The target was a carbohydrate kinase PfkB domain-containing protein from the Terrabacteria group.

Target sequence: MIISITMNPSVDISYPMEEFTLDTVNRVKNVTKTAGGKGLNVARVLHQTKAEVLASGMIGGHLGEFIETELEKEGIQHHFFAINGQSRNCIAILHEKKQTEILEQGPVITEEEAEHFLKFFEQLIEQADLLTFSGSLPAGLSDDYYAKLIHLCNKKNKDVILDCSGKALQEVLSKKISLC

Starting minibinder sequence: MIVEERRVTGPDGAVVLIRQDENGNRVFLFDSGSGLSAEDIARLAQIFRSSTSDELLDAIMEMLEN

A model of the two together, with the target as the first chain:
Amino acid sequence: MIISITMNPSVDISYPMEEFTLDTVNRVKNVTKTAGGKGLNVARVLHQTKAEVLASGMIGGHLGEFIETELEKEGIQHHFFAINGQSRNCIAILHEKKQTEILEQGPVITEEEAEHFLKFFEQLIEQADLLTFSGSLPAGLSDDYYAKLIHLCNKKNKDVILDCSGKALQEVLSKKISLC
Amino acid sequence: MIVEERRVTGPDGAVVLIRQDENGNRVFLFDSGSGLSAEDIARLAQIFRSSTSDELLDAIMEMLEN
């Protein structure tokens, strides 16, 4: 089984409009809201191609419940770690053949939640052969958090695909996976 | 312990790295700015365990070139 990890998933909101004008009211009729995050899109594609996939990561609040409900409607298996904070919105304004985006930061993860997720994750991955990680880490997690997750995968003899950027990627590159 | 590491650079300077440990487990790392889509990652995931590291690198390089 493949587990697709999304650590900062979103409710993706699409606002299609003919014209977007700054400093005034803009009105939109055909709003679309979907469970978002690159790792959830990976899970969605794997599901559509009949691969055995489970979506996981961190979610919280009513927006987290929306994300799980949308995955259930799509028939995608999921098991997320519940956090205290609220999962985020990400807004795309589609106007004049342009796309303007507003990305919320998302929840700030507590140190206790970060530690508890490691235990949850260690149990979760027993059922997997391969894990994929896609996207940014939420605030509150250390820059080396993907390196910690990958270390647990290595200890359990699991294969990994990591798709990220910035300091999180640099920490994995510099650590060489030996974190004991 | 990592016993093998390979690094390649894609057409736009994207970094792709493969690390393999003593048990044969592999970690593929790449910059999300590389241009690989969710579809590309899903395709890599499906062929991952039936492919050699060279075959996976060839597939990644084709995806990065379109």

All structures and binding effects described here were predicted computationally, and none was measured.

The first design carried Leu44Met, at a binder helix position that only grazed target Ile161. Relative to the starting design, the mutation conferred no appreciable change in predicted binding and was not kept. Methionine also only grazed Ile161, suggesting that the position was too peripheral to matter much.

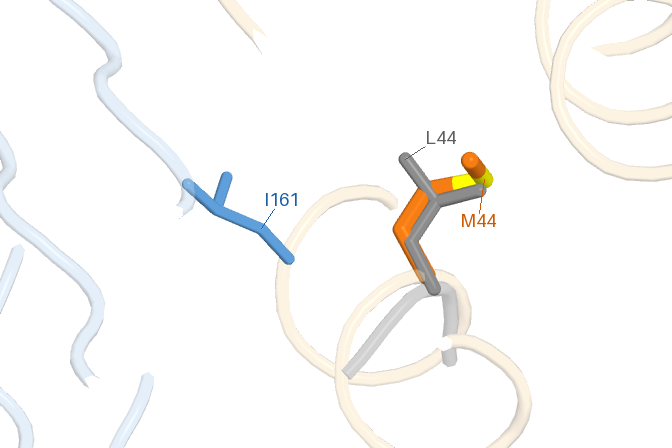
Leu44Met near target Ile161, with the old side chain in gray, the new one in orange and target residues in blue. These views use one predicted model apiece and draw its polar contacts as dashes; the text goes by what most predictions agree on, which may be fewer bonds.

Gln46Asn shortened a helix residue that contacted target Leu46 and hydrogen-bonded to target Thr49. With asparagine in place, the binder was expected to bind about as well, and the mutation was set aside. The shorter amide kept the hydrogen bond but lost Leu46, a contact that was apparently dispensable.

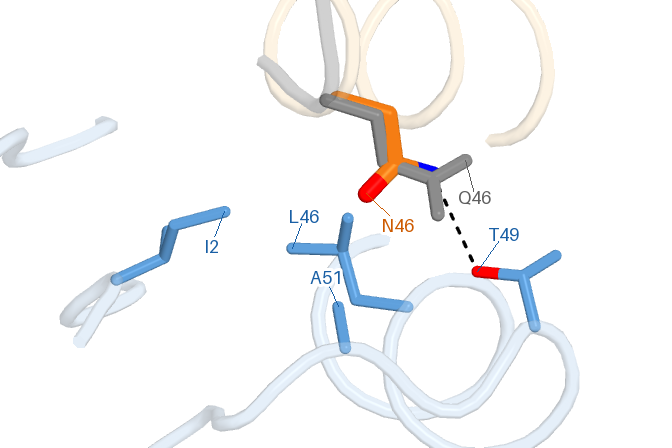
Gln46Asn with target Ile2, Leu46, Thr49 and Ala51.

Phe30Tyr added a hydroxyl group in the binder's third strand, where phenylalanine lay against target Ile161 and Asp163 and formed backbone hydrogen bonds with Leu162 and Cys164. The prediction was that binding remained about the same, so Phe30 stayed. Tyrosine retained only the backbone pairing with Leu162, and the contacts did not explain why these losses were tolerated.

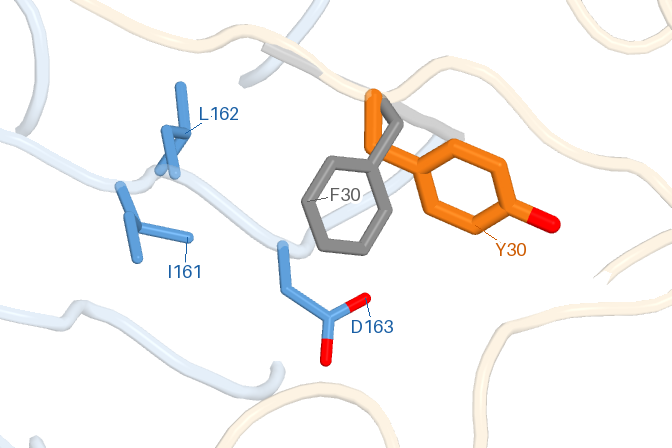
Phe30Tyr with target Ile161, Leu162 and Asp163.

The next design combined Phe28Leu+Ala45Ile+Arg49Met. Binder Phe28 paired through its backbone with target Val160 and Leu162 and rested on Ile161, Ala45 lightly touched a hydrophobic patch, and Arg49 contacted target Asp129 and formed a salt bridge with Asp159. Thus edited, the binder was predicted to bind less strongly and was discarded. Leu28 preserved the old contacts, Ile45 pressed against target Ile2, Leu46, Leu130, Thr132 and Ile161, and Met49 contacted only Leu130. The lost salt bridge or crowding at position 45 could have been responsible, but the mutations were not separated.

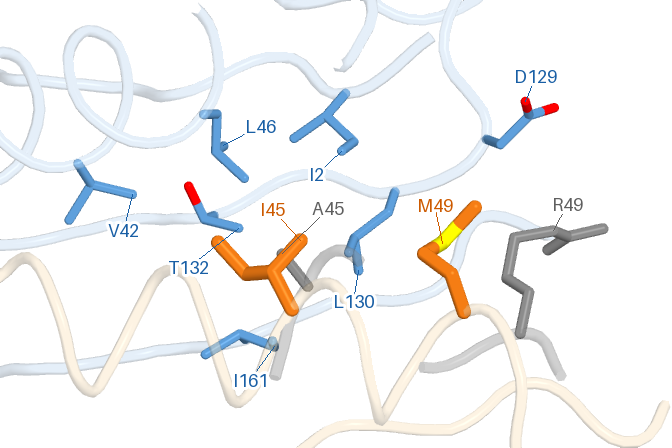
Ala45Ile+Arg49Met with target Ile2, Val42, Leu46, Asp129, Leu130, Thr132 and Ile161.

Phe28Arg placed a charge on the strand residue that covered target Ile161 and paired with Val160 and Leu162. The computed verdict was detrimental, and the variant was dropped. Arginine made only faint contact with Val160, and its backbone hydrogen bonds were absent. A charged side chain probably suited this nonpolar site poorly and disturbed the strand pairing.

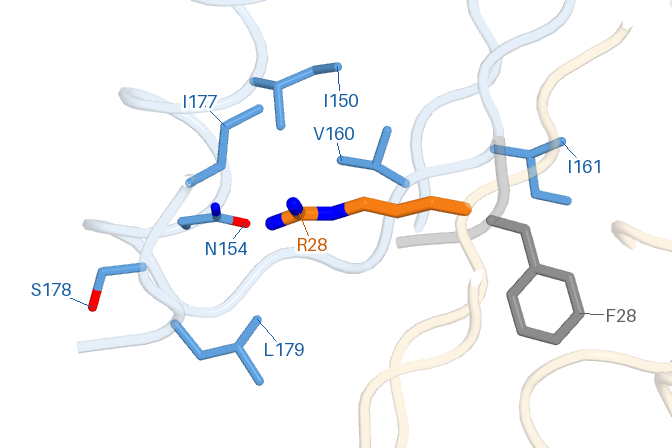
Phe28Arg with target residues including Val160 and Ile161.

Leu29Arg altered the neighboring binder residue, which sat against target Leu162 and Val172. The model indicated a probably weaker binder, which was not retained. Arginine kept both contacts and reached target Leu173, but the cost of placing its charge among hydrophobic side chains likely outweighed the extra reach.

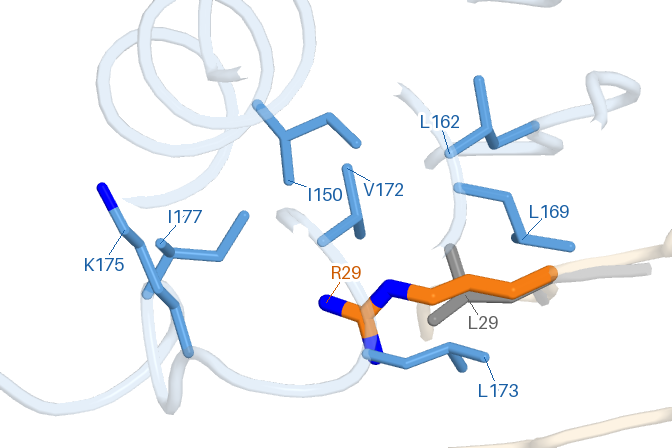
Leu29Arg with target residues including Leu162, Val172 and Leu173.

Gln46Leu removed the binder amide that touched target Leu46 and hydrogen-bonded to Thr49. Judged against the starting design, still the best so far, it left predicted binding essentially unchanged and was not adopted. Leucine made nonpolar contact with both residues. Together with the asparagine result, this suggested that the site accepted either chemistry.

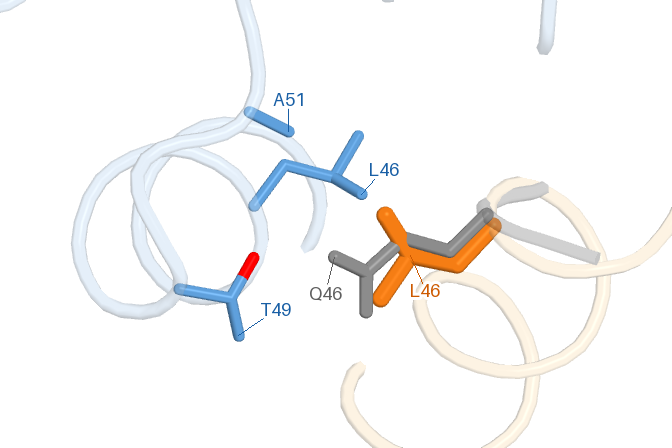
Gln46Leu with target Leu46, Thr49 and Ala51.

Leu29Met introduced an unbranched side chain where leucine contacted target Leu162 and Val172. With this mutation, the binder was expected to bind better, and it became the best design so far. Methionine kept both contacts and added target Leu173. Arginine had reached the same residues, so the benefit plausibly came from combining length and flexibility with an uncharged, hydrophobic side chain.

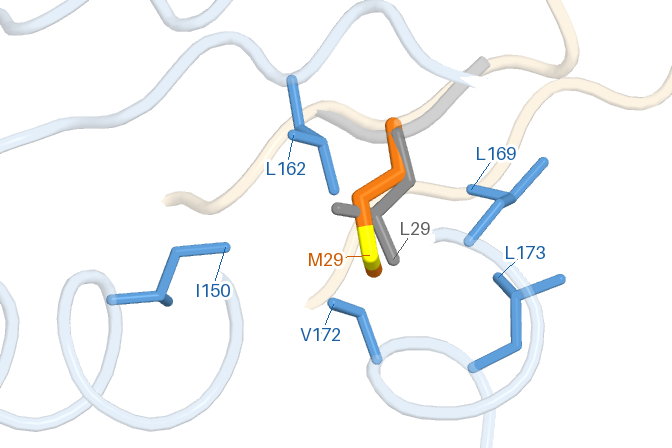
Leu29Met with target Ile150, Leu162, Leu169, Val172 and Leu173.

Phe48Trp, made on the Met29 design, enlarged a helix residue lying against target Leu130, Asp159 and Ile161. The prediction was weaker binding, so Phe48 was retained. Tryptophan kept these contacts and hydrogen-bonded to Asp159, while the salt bridge from binder Arg49 shifted from Asp159 to target Asp129. The larger ring may have fitted less well or competed with Arg49 for Asp159.

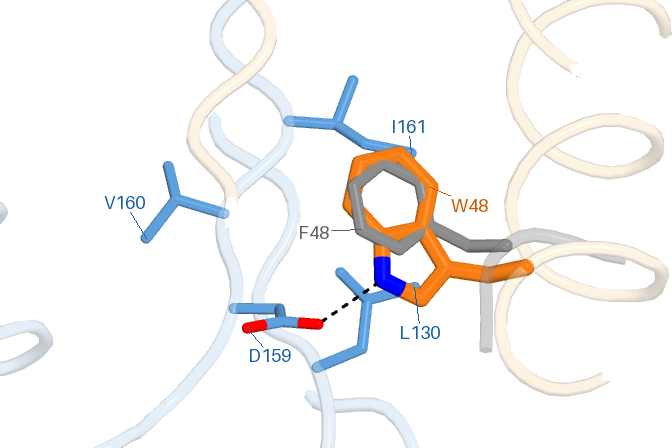
Phe48Trp with target Leu130, Asp159, Val160 and Ile161.

Met29Val+Asp31Asn+Phe48His changed the binder residues that contacted, respectively, target Leu162, Val172 and Leu173; Leu169; and Leu130, Asp159 and Ile161. This binder was predicted to bind less strongly and was rejected. Val29 no longer reached Leu162, Asn31 stayed on Leu169, and His48 lost Ile161 while hydrogen-bonding to Asp159. Binder Arg49 again switched to Asp129. Reduced hydrophobic coverage was a plausible cause, although no single mutation could be blamed.

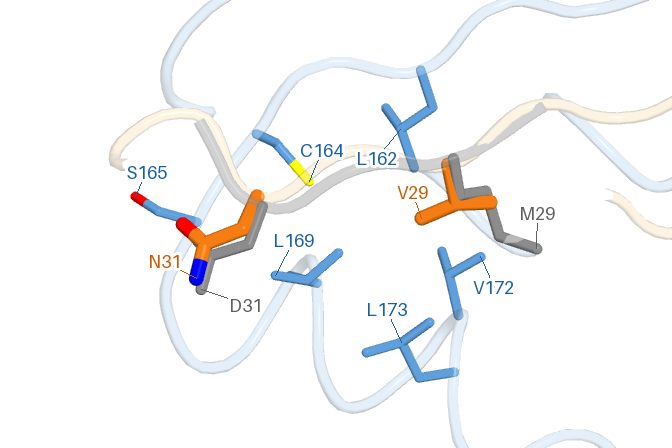
Met29Val+Asp31Asn with target Leu162, Cys164, Ser165, Leu169, Val172 and Leu173.

In Asp21Tyr+Ser37Thr+Ala42Val, the original binder residues 21 and 37 had only brushed target Asn154 and Lys38, respectively, while Ala42 contacted target Val45 and Leu46. The computed verdict was beneficial, and all three mutations joined Met29 in the best design so far. Tyr21 lay against Asn154 and hydrogen-bonded to it, Thr37 remained marginal, and binder Val42 added contact with target Val42. Binder Asn25 also gained a hydrogen bond to Asn154 as the bonds around target Asn157 rearranged. Closer packing at either end of the interface may have helped, but the contributions were not isolated.

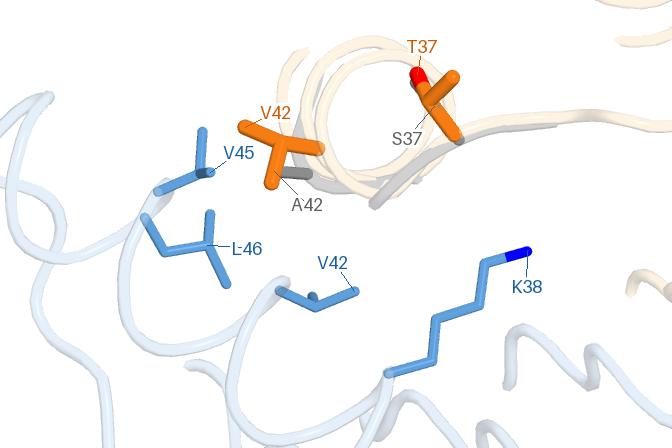
Ser37Thr+Ala42Val with target Lys38, Val42, Val45 and Leu46.

Tyr21Asn+Asn23Thr+Asp31Tyr followed. Binder Tyr21 and Asn23 had both hydrogen-bonded to target Asn154, Asn23 also touched Asn157, and Asp31 contacted target Leu169. The model indicated a much weaker binder, and the mutations were discarded. Asn21 contacted target Leu179 instead, Thr23 scarcely reached Asn157, and Tyr31 touched Ser165 as well as Leu169. Binder Asn25 also lost hydrogen bonds to Asn154 and Lys158. Disruption of this polar network was a likely cause, though a penalty from Tyr31 could not be excluded.

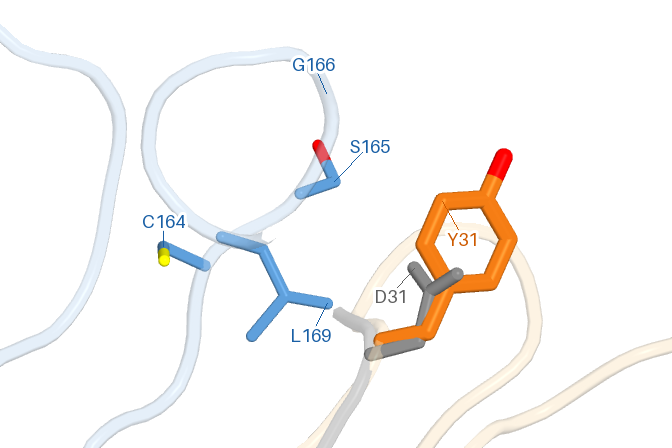
Asp31Tyr with target Cys164, Ser165, Gly166 and Leu169.

Arg19Glu+Gln46Ala+Arg49Gln replaced three polar binder residues. Arg19 hydrogen-bonded to the backbone of target Val172, Leu173 and Lys175, Gln46 bonded to Thr49, and Arg49 then formed a salt bridge with Asp129. Against the best design so far, the combination greatly diminished predicted binding and was dropped. Glu19 formed a salt bridge with target Lys176, but Ala46 and Gln49 made no stable contact. Glutamate cannot donate hydrogen bonds to backbone carbonyls as arginine does, and since position 46 had tolerated other changes, the lost arginines were the likelier causes.

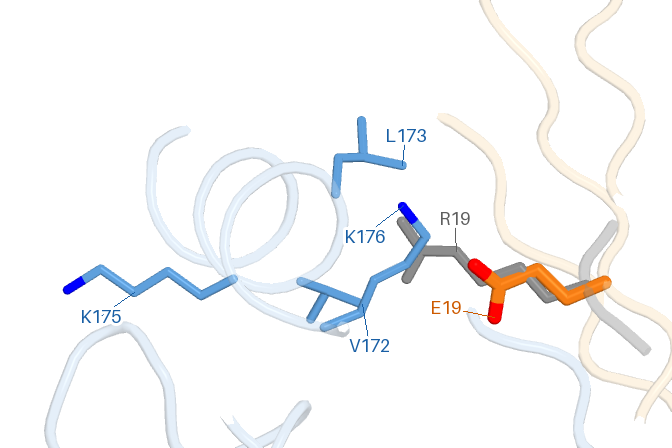
Arg19Glu with target Val172, Leu173, Lys175 and Lys176.

Val27Ile added a methyl group to a binder strand residue seated against target Ile150 and Val160. With isoleucine in place, the binder was expected to bind worse, and valine was kept. The same target residues were contacted, but hydrogen bonds from binder Tyr21 to Asn154 and from the Asn25 backbone to Asn157 disappeared. The extra bulk may have displaced the neighboring turn.

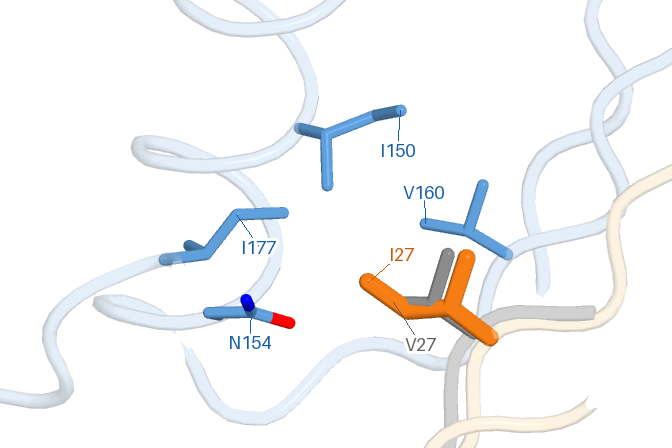
Val27Ile with target Ile150, Asn154, Val160 and Ile177.

Phe28Tyr+Glu39Met+Arg49Lys altered the strand residue on target Ile161, a helix residue on target Val45, and the arginine paired with Asp129. The prediction was much weaker binding, and none of the mutations was carried forward. Tyr28 kept its backbone pairing but lost Ile161, Met39 stayed on Val45, and Lys49 formed a salt bridge with Asp159. A hydroxyl at the nonpolar position 28 may have been unfavorable, but these modest contact changes did not fully explain so large a drop.

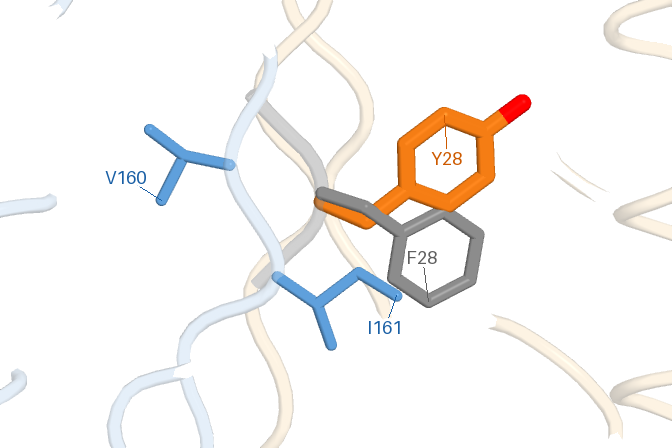
Phe28Tyr with target Val160 and Ile161.

Phe28Leu alone replaced the binder ring that lay on target Ile161 at the strand pairing with Val160 and Leu162. Thus edited, the binder was predicted to bind more strongly, and the mutation was kept. Leucine preserved these interactions, and binder Phe30 regained contact with Ile161, perhaps because the smaller neighbor left it room. This suggested that Ala45Ile or Arg49Met had caused the earlier setback of the combination containing Phe28Leu, although the background differed.

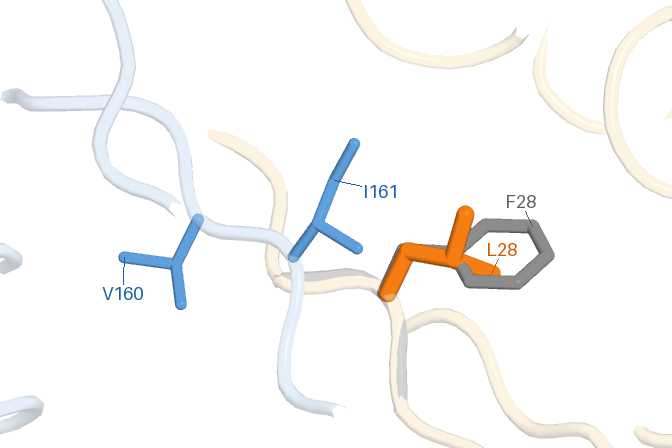
Phe28Leu with target Val160 and Ile161.

This last design was the best overall, carrying Asp21Tyr+Phe28Leu+Leu29Met+Ser37Thr+Ala42Val. Its interface was modelled with confidence, and its predicted binding was far better than that of the starting design.

Final sequence: MIVEERRVTGPDGAVVLIRQYENGNRVLMFDSGSGLTAEDIVRLAQIFRSSTSDELLDAIMEMLEN

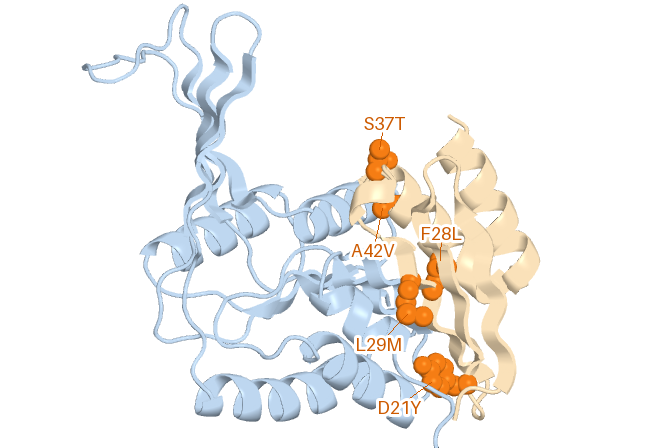
The final complex, with the target in pale blue, the binder in pale orange and side chains differing from the start as orange spheres.

The predictions favored a binder strand, residues 26 to 32, paired with the backbone of target Val160 to Cys164 and carrying well-fitted hydrophobic side chains. Valine was preferred to isoleucine at 27, leucine to phenylalanine at 28, and methionine to leucine at 29, while arginine was disfavored at both 28 and 29. On the binder helix, phenylalanine was preferred to tryptophan at 48, over target Leu130 and Ile161, whereas positions 44 and 46 tolerated the single substitutions tried. Evidence from combined mutations, and so less certain, supported Val42 against the target helix, Tyr21 and Asn23 alongside Asn25 near target Asn154 and Asn157, Arg19 at the backbone of target Val172 to Lys175, and Arg49 near target Asp129 and Asp159. Overall, the predictions favored preserving these polar contacts and avoiding buried charge or excess bulk, even where a larger side chain touched more of the target.